# Design review of a minibinder against RadC

The target was the DNA repair protein RadC from Algoriphagus.

Target sequence: METQERKIDLFEVAEIKLSYSTKVKSSQRPRVASSRQVYEVFAQAWDQDRIEFVEDFKVMLLSRANRVLGIVTISSGGTAGTVVDVKLVLAAALKSASSSMILAHNHPSGNLLPSEQDKRITQRIRKAGEILDIPVLDHLIMTAEGYYSFADEGEL

Starting binder sequence: VSREEVEELVEIIFGDDKTAESLRWLIDVISDYAKKIAGGKHPRMREVARILKVILEEYLAALQ

Backbone model:
């Protein structure tokens, strides 16, 4: 009869990160115009002690001027195919008043290629964003040494 | 935006796993968002938020 909820811990962590991100002045936020620049911002935000060990799924939230409003970790510590809660992705975008979003997750193994699960979650979030008029501009797979961009590879 | 499009959004978000707790939570998120964009500068987003709230409340009522 286990009714314990994981939601309290994940929900509290996500809110703290969103609050921190919204305190940065607009003129100090990085601007991104390419997958390379997106990768560089994510790489600075990614914990190097984790990138080769556990899968995290993050969302970069963007203004209309393509400045980074913040980065939110949606899921953490998963095995291959980290479970992504689409409700949390959309809530983050709504709470930050984002104009668009970019998805990322890492492959600890260093494999840059997306799995079928990666493709399916990308399509789900992309369709949701389209309906909400908060488009998904890309999905990056991060490794310690590089990245794969869904948009660059025609997979978005 | 049509109600059918917003029903699709609900299915993407929840699928078959609609609980009273998750529905109430998203209703609260959408309600707060709707307050922030009140004033008409985001007509598509305002309409989506309005329809979404109606649909979520209908689902919640059906569970009770």
């Amino acid at each position: 009869m286990e009714t314990q909820e994981r939601k309290i811990d994940l929900f509290e962590v996500a809110e703290i990160k969103l609050s921190y991100s919204t305190k940065v002045k607009s003129s100090q936020r990085p601007r991104v115009a390419s997958s390379r620049q997106v990768y560089e911002v994510f790489a600075q935000a990614w914990d190097q002690d984790r990138i080769e060990f556990v899968e995290d799924f993050k969302v970069m939230l963007l203004s209309r001027a393509n400045r980074v409003l913040g980065i939110v970790t949606i899921s953490s510590g998963g095995t291959a195919g980290t479970v992504v809660d689409v409700k949390l992705v959309l809530a983050a975008a709504l709470k930050s008043a984002s104009s668009s979003m970019i998805l990322a997750h890492n492959h600890p193994s260093g494999n840059l290629l997306p799995s079928e699960q990666d493709k399916r979650i990308t399509q789900r979030i992309r369709k949701a964003g389209e309906i909400l008029d908060i488009p998904v501009l890309d999905h990056l797979i991060m490794t310690a040494e590089g990245y794969y961009s869904f948009a660059d590879e025609g997979e978005l | 935006v049509s109600r059918e499009e917003v029903e699709e959004l609900v299915e993407i978000i929840f699928g078959d796993d609609k609980t009273a707790e998750s529905l109430r939570w998203l209703i609260d998120v959408i309600s707060d968002y709707a307050k922030k964009i009140a004033g008409g500068k985001h007509p598509r987003m305002r309409e989506v938020a309005r329809i979404l709230k109606v649909i979520l409340e209908e689902y919640l009522a059906a569970l009770q």

All structures and binding outcomes described here were predicted by computation, and none was measured in an experiment.

## Helix 2 and its neighbouring helices

Step 1 changed the binder's lysine 36 to leucine, and predicted binding was stronger. From helix 2, the lysine had only grazed the target's Lys95, whereas the leucine rested against both Lys95 and Ala97. The change probably helped by removing a positive charge beside another and offering a nonpolar surface to the alanine and the target lysine's hydrocarbon stem. This design became the baseline.

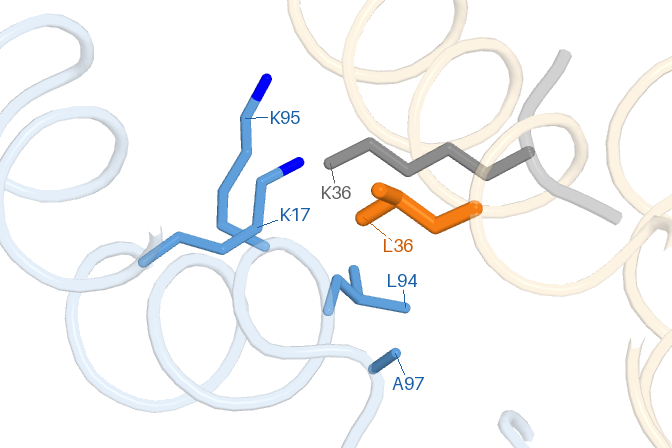
Binder lysine 36 to leucine, with the old side chain in gray, the new one in orange, and target residues Lys17, Leu94, Lys95 and Ala97 in blue. Throughout, dashed lines are the polar contacts of just the one model drawn; the text goes by what most predictions agree on, which may be fewer bonds.

Step 2 combined glutamate 5 to valine with isoleucine 30 to methionine, and scored below the baseline. In helix 1, the valine kept the glutamate's contact with the target's Ile131. In helix 2, the methionine only brushed the target's Leu94, against which the isoleucine had packed. That looser fit may have mattered, but neither change was tested alone.

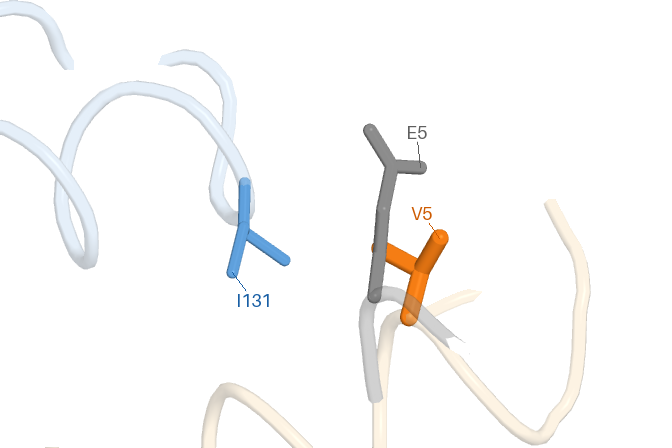
Binder glutamate 5 to valine, beside target Ile131.

Step 3, methionine 45 to lysine, was predicted to be neutral and was not kept. The methionine, in helix 3, had lightly touched the target's Ser98, Ser99 and Asp133, and the lysine found no lasting partner. There seemed to be little to lose at this position in this baseline.

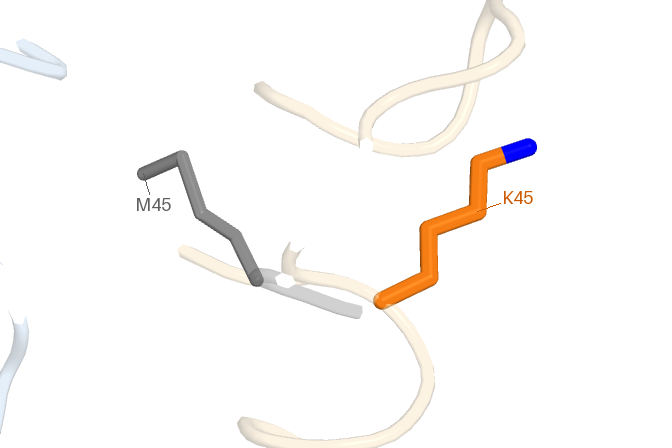
Binder methionine 45 to lysine, with the old binder overlaid on the new pose and no target residue near enough to draw.

Step 4 changed leucine 9 to isoleucine and leucine 52 to phenylalanine, and the design was far inferior by the score. The binder's Leu9, in helix 1, had nestled against the target's Ala128, Ile131 and Leu132, while its Leu52, in helix 3, just reached Leu132. The variant could not be placed on the target with confidence, so its contacts were unknown. Branching near the backbone at position 9 or extra bulk at 52 may have spoiled the fit around this hydrophobic patch.

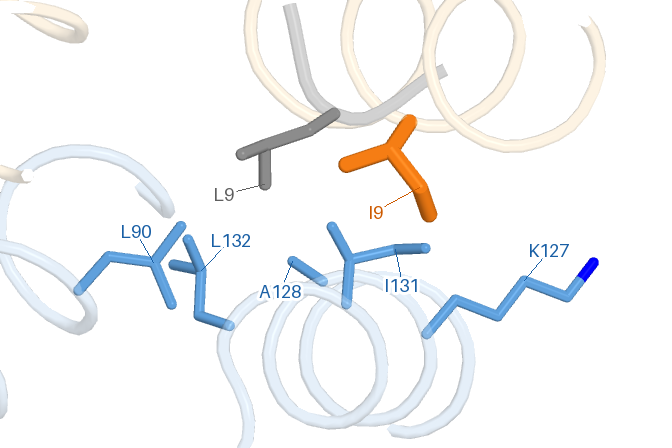
Binder leucine 9 to isoleucine, with target Leu90, Lys127, Ala128, Ile131 and Leu132.

In step 5, leucine 23 to isoleucine was predicted to be deleterious. Neither residue held a steady contact with the target from this helix 2 position, and the mixed gains and losses elsewhere offered no clear explanation. Isoleucine suits helices less well than leucine, so the cost may have arisen within the binder's own fold.

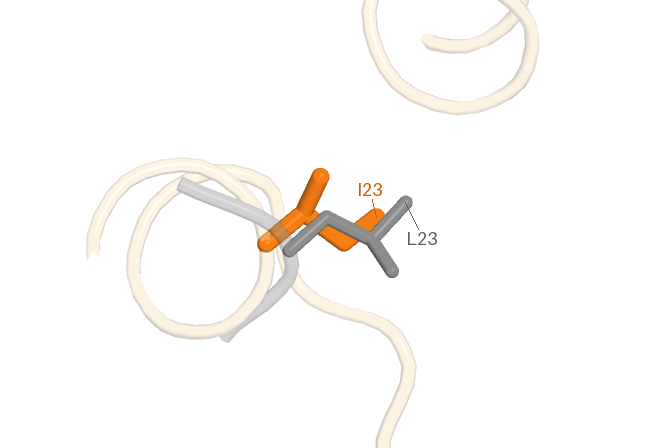
Binder leucine 23 to isoleucine, with the old binder overlaid on the new pose and no target residue within drawing range.

## Helix 1 and the binder's His42 loop

Step 6 changed isoleucine 12 to glutamine, and the design was predicted to bind more weakly. The isoleucine, in helix 1, had lain against the target's Arg124, Lys127 and Ala128, with a backbone hydrogen bond to Arg124. Glutamine preserved all of this except the Ala128 contact. A neutral polar side chain apparently gave up some hydrophobic packing without enough in return.

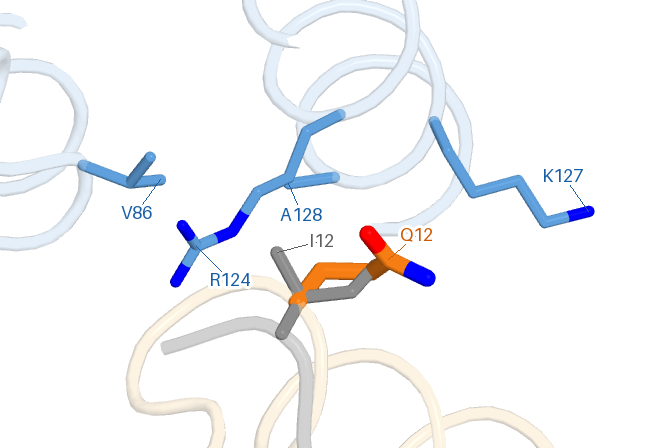
Binder isoleucine 12 to glutamine, among target Val86, Arg124, Lys127 and Ala128.

Step 7 paired leucine 36 to glutamine with histidine 42 to tyrosine, and scored below the baseline. The leucine's packing against the target's Lys95 and Ala97 dwindled to glancing contacts. The histidine, in a binder loop, had both leaned on the target's Arg64 and hydrogen-bonded to it, but the tyrosine hardly met that residue. Either loss could have accounted for the result.

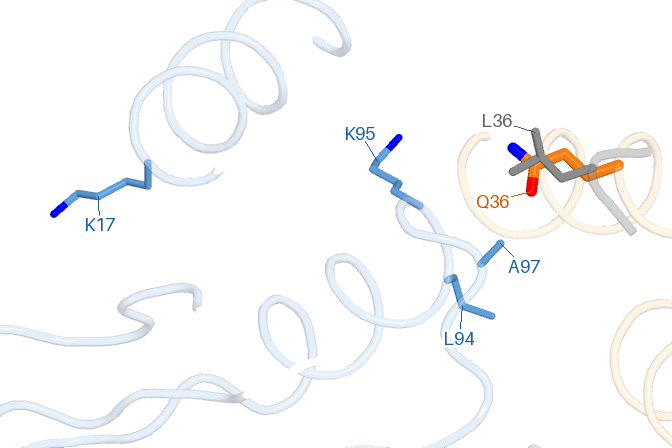
Binder leucine 36 to glutamine, with target Lys17, Leu94, Lys95 and Ala97.

Step 8, glutamate 5 to tyrosine with histidine 42 to glutamine, was inferior by the score. The tyrosine still met the target's Ile131, but the glutamine lost the hydrogen bond to the target's Arg64 and only skimmed it. The contacts pointed toward position 42, although the paired changes could not be separated.

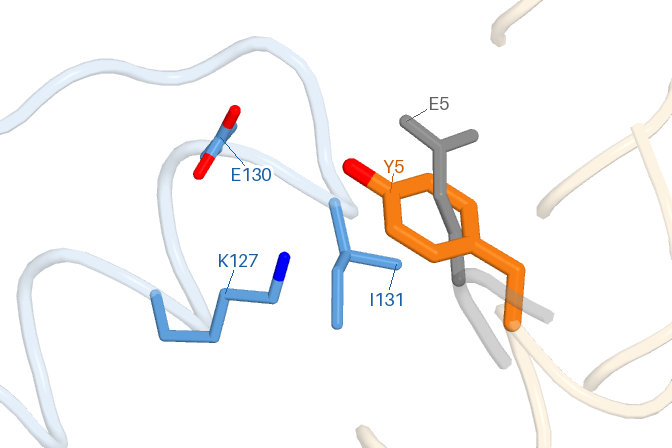
Binder glutamate 5 to tyrosine, near target Lys127, Glu130 and Ile131.

In step 9, glutamate 5 to methionine scored about level with the baseline and was not adopted. Methionine sat against the target's Ile131, as glutamate, valine and tyrosine each had. This contact seemed to ask for little in the way of specific chemistry.

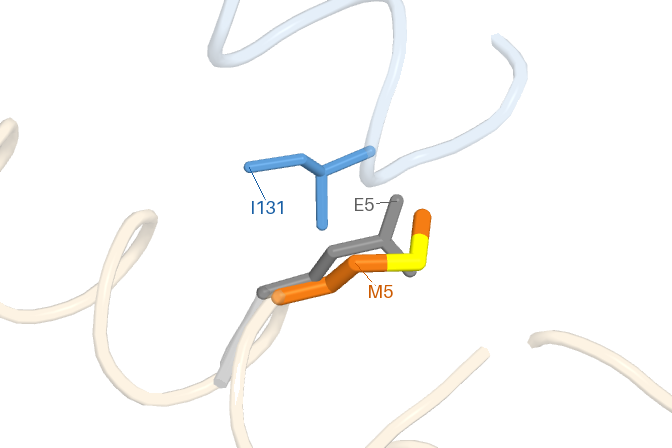
Binder glutamate 5 to methionine, next to target Ile131.

## Around the target's Leu94 and Arg64

Step 10 changed tyrosine 33 to leucine, and predicted binding was weaker. From helix 2, the tyrosine had spanned the target's Leu94, Ala97 and Ile134. Leucine retained Leu94 and Ala97 but fell short of Ile134, suggesting that the reach of the ring mattered as well as its hydrophobic surface.

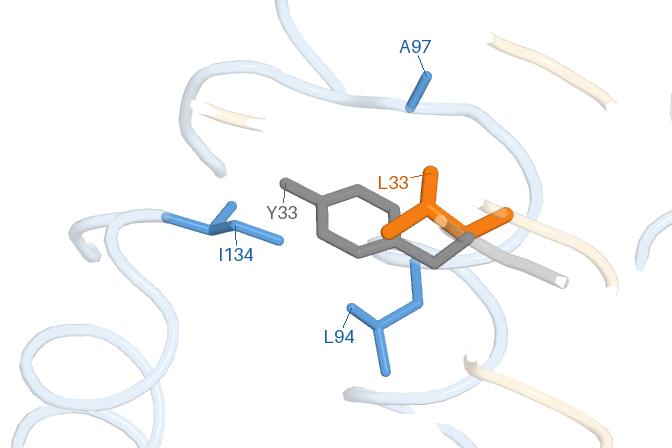
Binder tyrosine 33 to leucine, with target Leu94, Ala97 and Ile134.

Step 11 combined tyrosine 33 to serine with methionine 45 to lysine, and scored far below the baseline. Neither new side chain stayed in contact with the target, and the binder shifted position. Because the lysine alone had been neutral on this same baseline, the likely cause was the small, polar serine, which surrendered all of the tyrosine's packing.

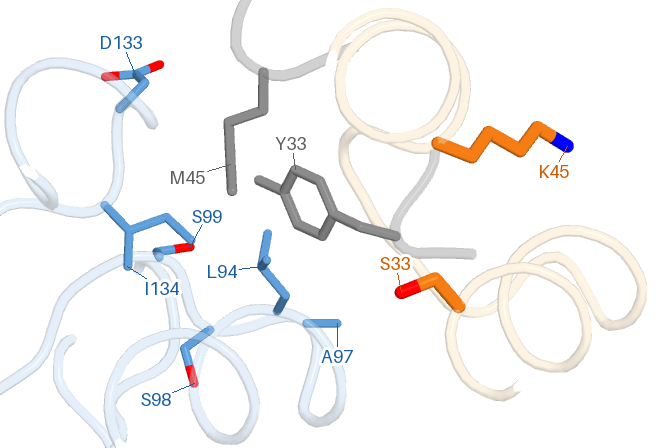
Binder tyrosine 33 to serine and methionine 45 to lysine, with target Leu94, Ala97, Ser98, Ser99, Asp133 and Ile134.

Step 12, valine 29 to glutamate, was predicted to be deleterious. This helix 2 position traded its packing against the target's Leu94 for a salt bridge with the adjacent Lys95, and the binder moved on the target. The new charge pair evidently did not repay the loss of nonpolar contact and the altered seating.

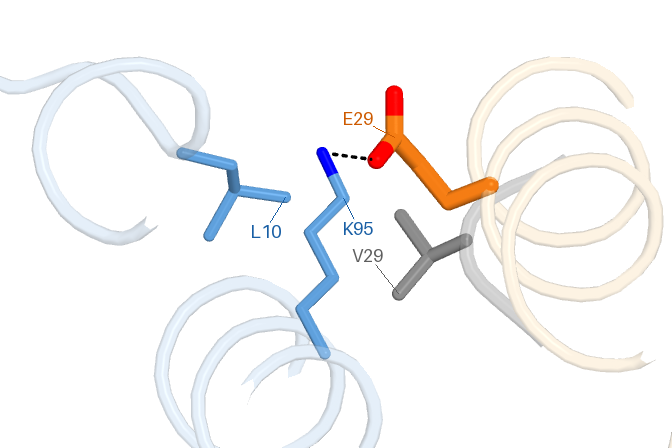
Binder valine 29 to glutamate, with target Leu10 and Lys95 and the old binder overlaid on the new pose.

Step 13 changed histidine 42 to glutamate, and the design was predicted to bind far more weakly. The loop residue lost both its hydrogen bond and its packing with the target's Arg64. Glutamate might have been expected to pair with arginine, yet it made no stable target contact. The shape and hydrogen-bonding geometry of the histidine ring probably counted for more than an opposite charge.

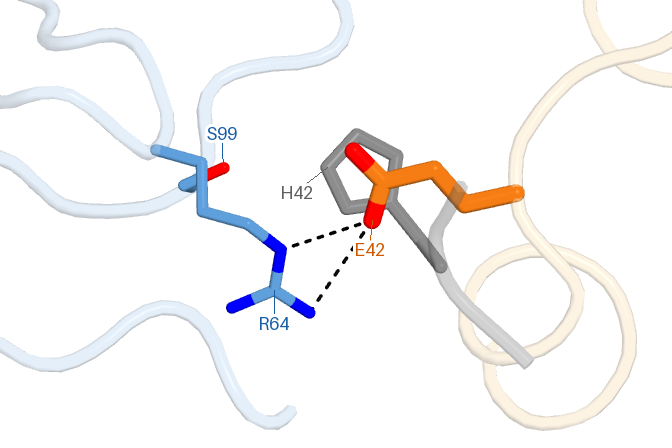
Binder histidine 42 to glutamate, with target Arg64 and Ser99.

## The target helix from Lys87 to Lys95

In step 14, leucine 26 to phenylalanine was predicted to be beneficial. The leucine, in helix 2, had made no sustained contact, whereas the larger ring reached the target's Lys87 and Leu94, plausibly filling unused space. Nearby, the binder's Phe14 settled against Lys87, its Asp17 formed a salt bridge with that lysine, and its Trp25 met the target's Leu88. The binder's Glu5, Ile30 and Tyr33 gave up contacts with the target's Ile131, Leu94 and Ala97, respectively. Phe26 joined Leu36 in the baseline.

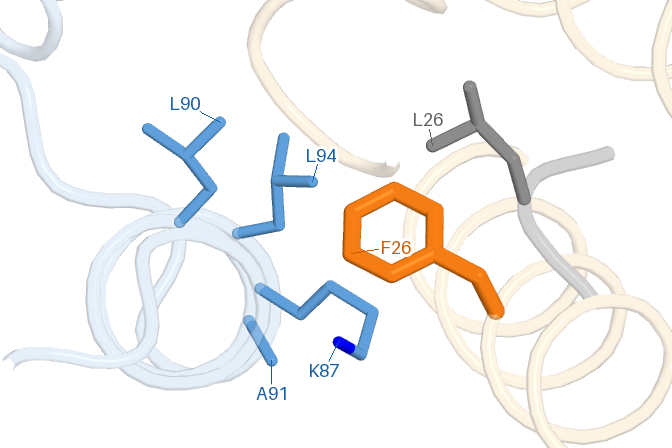
Binder leucine 26 to phenylalanine, with target Lys87, Leu90, Ala91 and Leu94.

Step 15, tyrosine 33 to glutamate, was inferior to the new baseline by the score. The tyrosine had still rested on the target's Leu94, but the glutamate held no regular contact. Together with the leucine and serine variants, this suggested a preference for a large aromatic side chain over a smaller or charged one.

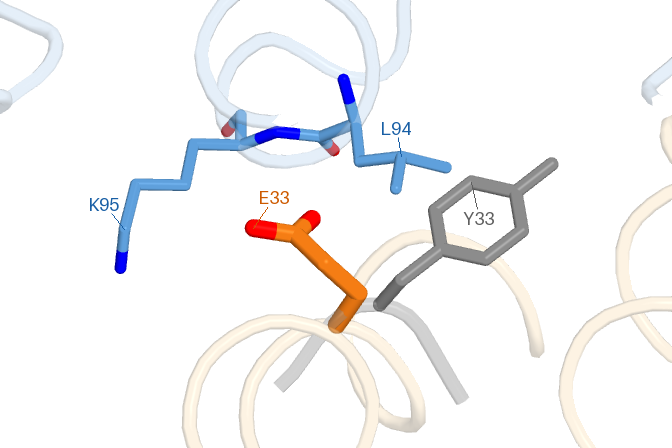
Binder tyrosine 33 to glutamate, near target Leu94 and Lys95.

Step 16 changed valine 29 to isoleucine, and predicted binding was essentially unchanged. Both side chains fitted against the target's Ala91, Leu94 and Lys95. The position appeared to tolerate a little more nonpolar bulk without profiting from it, and valine stayed.

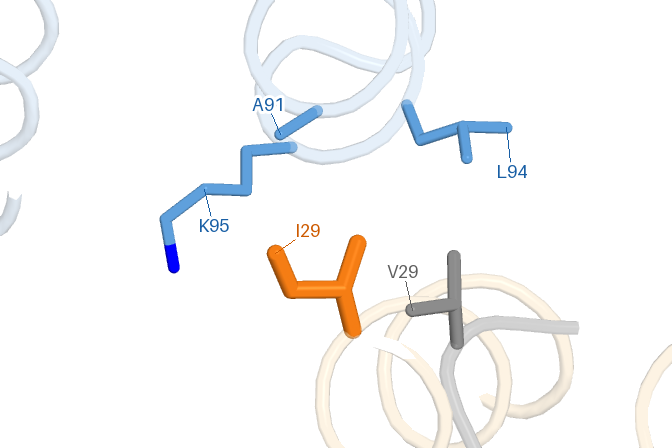
Binder valine 29 to isoleucine, with target Ala91, Leu94 and Lys95.

## The target surface from Arg124 to Asp133

Step 17 paired isoleucine 30 to valine with methionine 45 to lysine, and scored above the baseline. Valine gave up what had become a faint contact with the target's Leu94. The methionine had by now been lying against the target's Leu132 and Asp133; the lysine kept the Asp133 contact and added a hydrogen bond to its backbone. The binder's Val48 also regained Leu132.

The hydrogen bond was a plausible contributor, since lysine's amino group is a good donor to a backbone carbonyl. However, the same change had been neutral on an earlier baseline and the valine was never tested alone, so neither could take sole credit. Both were carried forward.

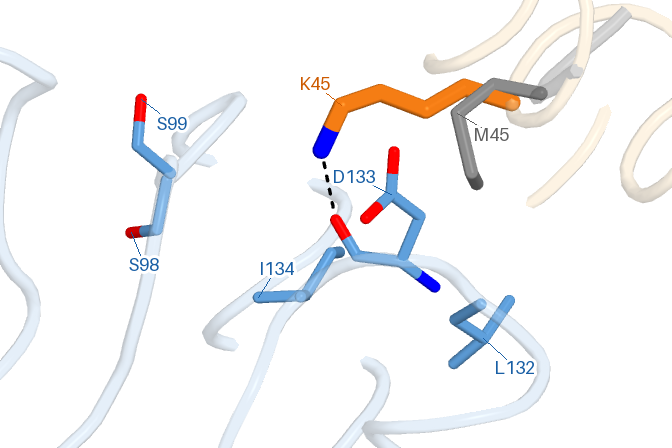
Binder methionine 45 to lysine, with target Ser98, Ser99, Leu132, Asp133 and Ile134.

Step 18, isoleucine 12 to glutamate, was predicted to be neutral. Like glutamine, glutamate lost the target's Ala128 while keeping the Arg124 and Lys127 contacts, but it also formed a salt bridge with Arg124. That charge pair may have supplied the compensation glutamine lacked, though the baselines differed. Isoleucine remained.

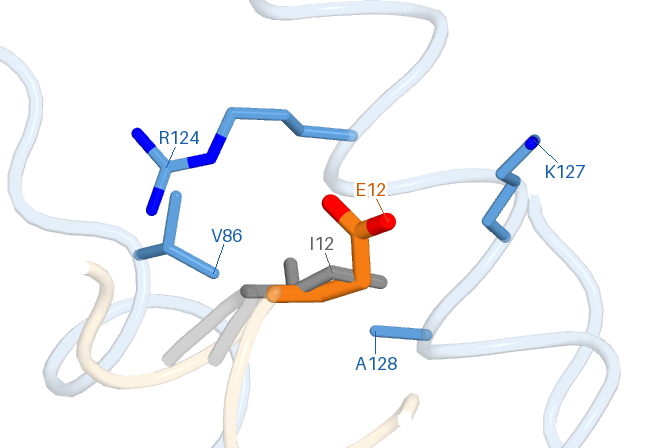
Binder isoleucine 12 to glutamate, among target Val86, Arg124, Lys127 and Ala128.

## The whole interface

The best design came from step 17 and scored far above the start, with a confidently predicted interface. It carried leucine 26 to phenylalanine, isoleucine 30 to valine, lysine 36 to leucine and methionine 45 to lysine.

Final binder sequence: VSREEVEELVEIIFGDDKTAESLRWFIDVVSDYAKLIAGGKHPRKREVARILKVILEEYLAALQ

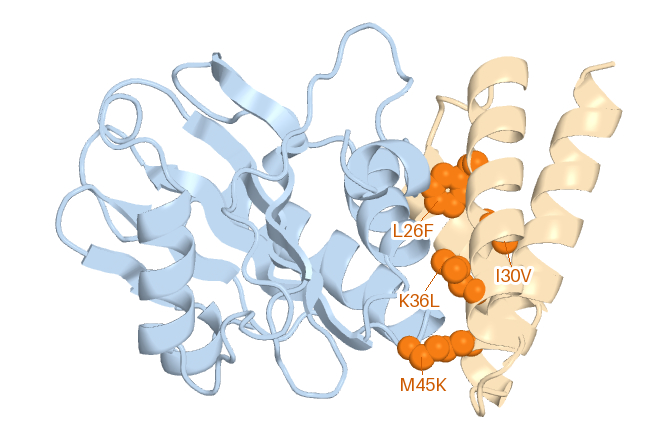
The final complex, with the target in pale blue, the binder in pale orange, and the side chains that differ from the start as orange spheres.

The predictions favored a largely hydrophobic face on binder helix 2, laid along the target from Lys87 to Ala97. That meant aromatic rings at positions 26 and 33, valine or isoleucine at 29 and leucine at 36, alongside Trp25, which was never varied. On helix 1, they favored keeping Leu9 against the target's Ala128, Ile131 and Leu132, although it was changed only together with Leu52. Binder position 12 accepted either isoleucine or a glutamate paired with the target's Arg124, and position 5 accepted glutamate or methionine.

Among polar contacts, the clearest preference was for the binder's His42, which engaged the target's Arg64 when it was tested but was not among the final model's main contacts. That model placed the binder's Asp17 and Asp32 in salt bridges with the target's Lys87 and Lys95, and the binder's Arg44 and Lys45 in hydrogen bonds to the target backbone at Ile131 and Asp133.

Individually, the predictions disfavored glutamate at binder positions 29, 33 and especially 42, a smaller side chain at 33, lysine at 36, glutamine at 12 and isoleucine at 23. Overall, they favored covering the target's nonpolar patches with nonpolar side chains, and neither trade of such packing for a salt bridge improved predicted binding.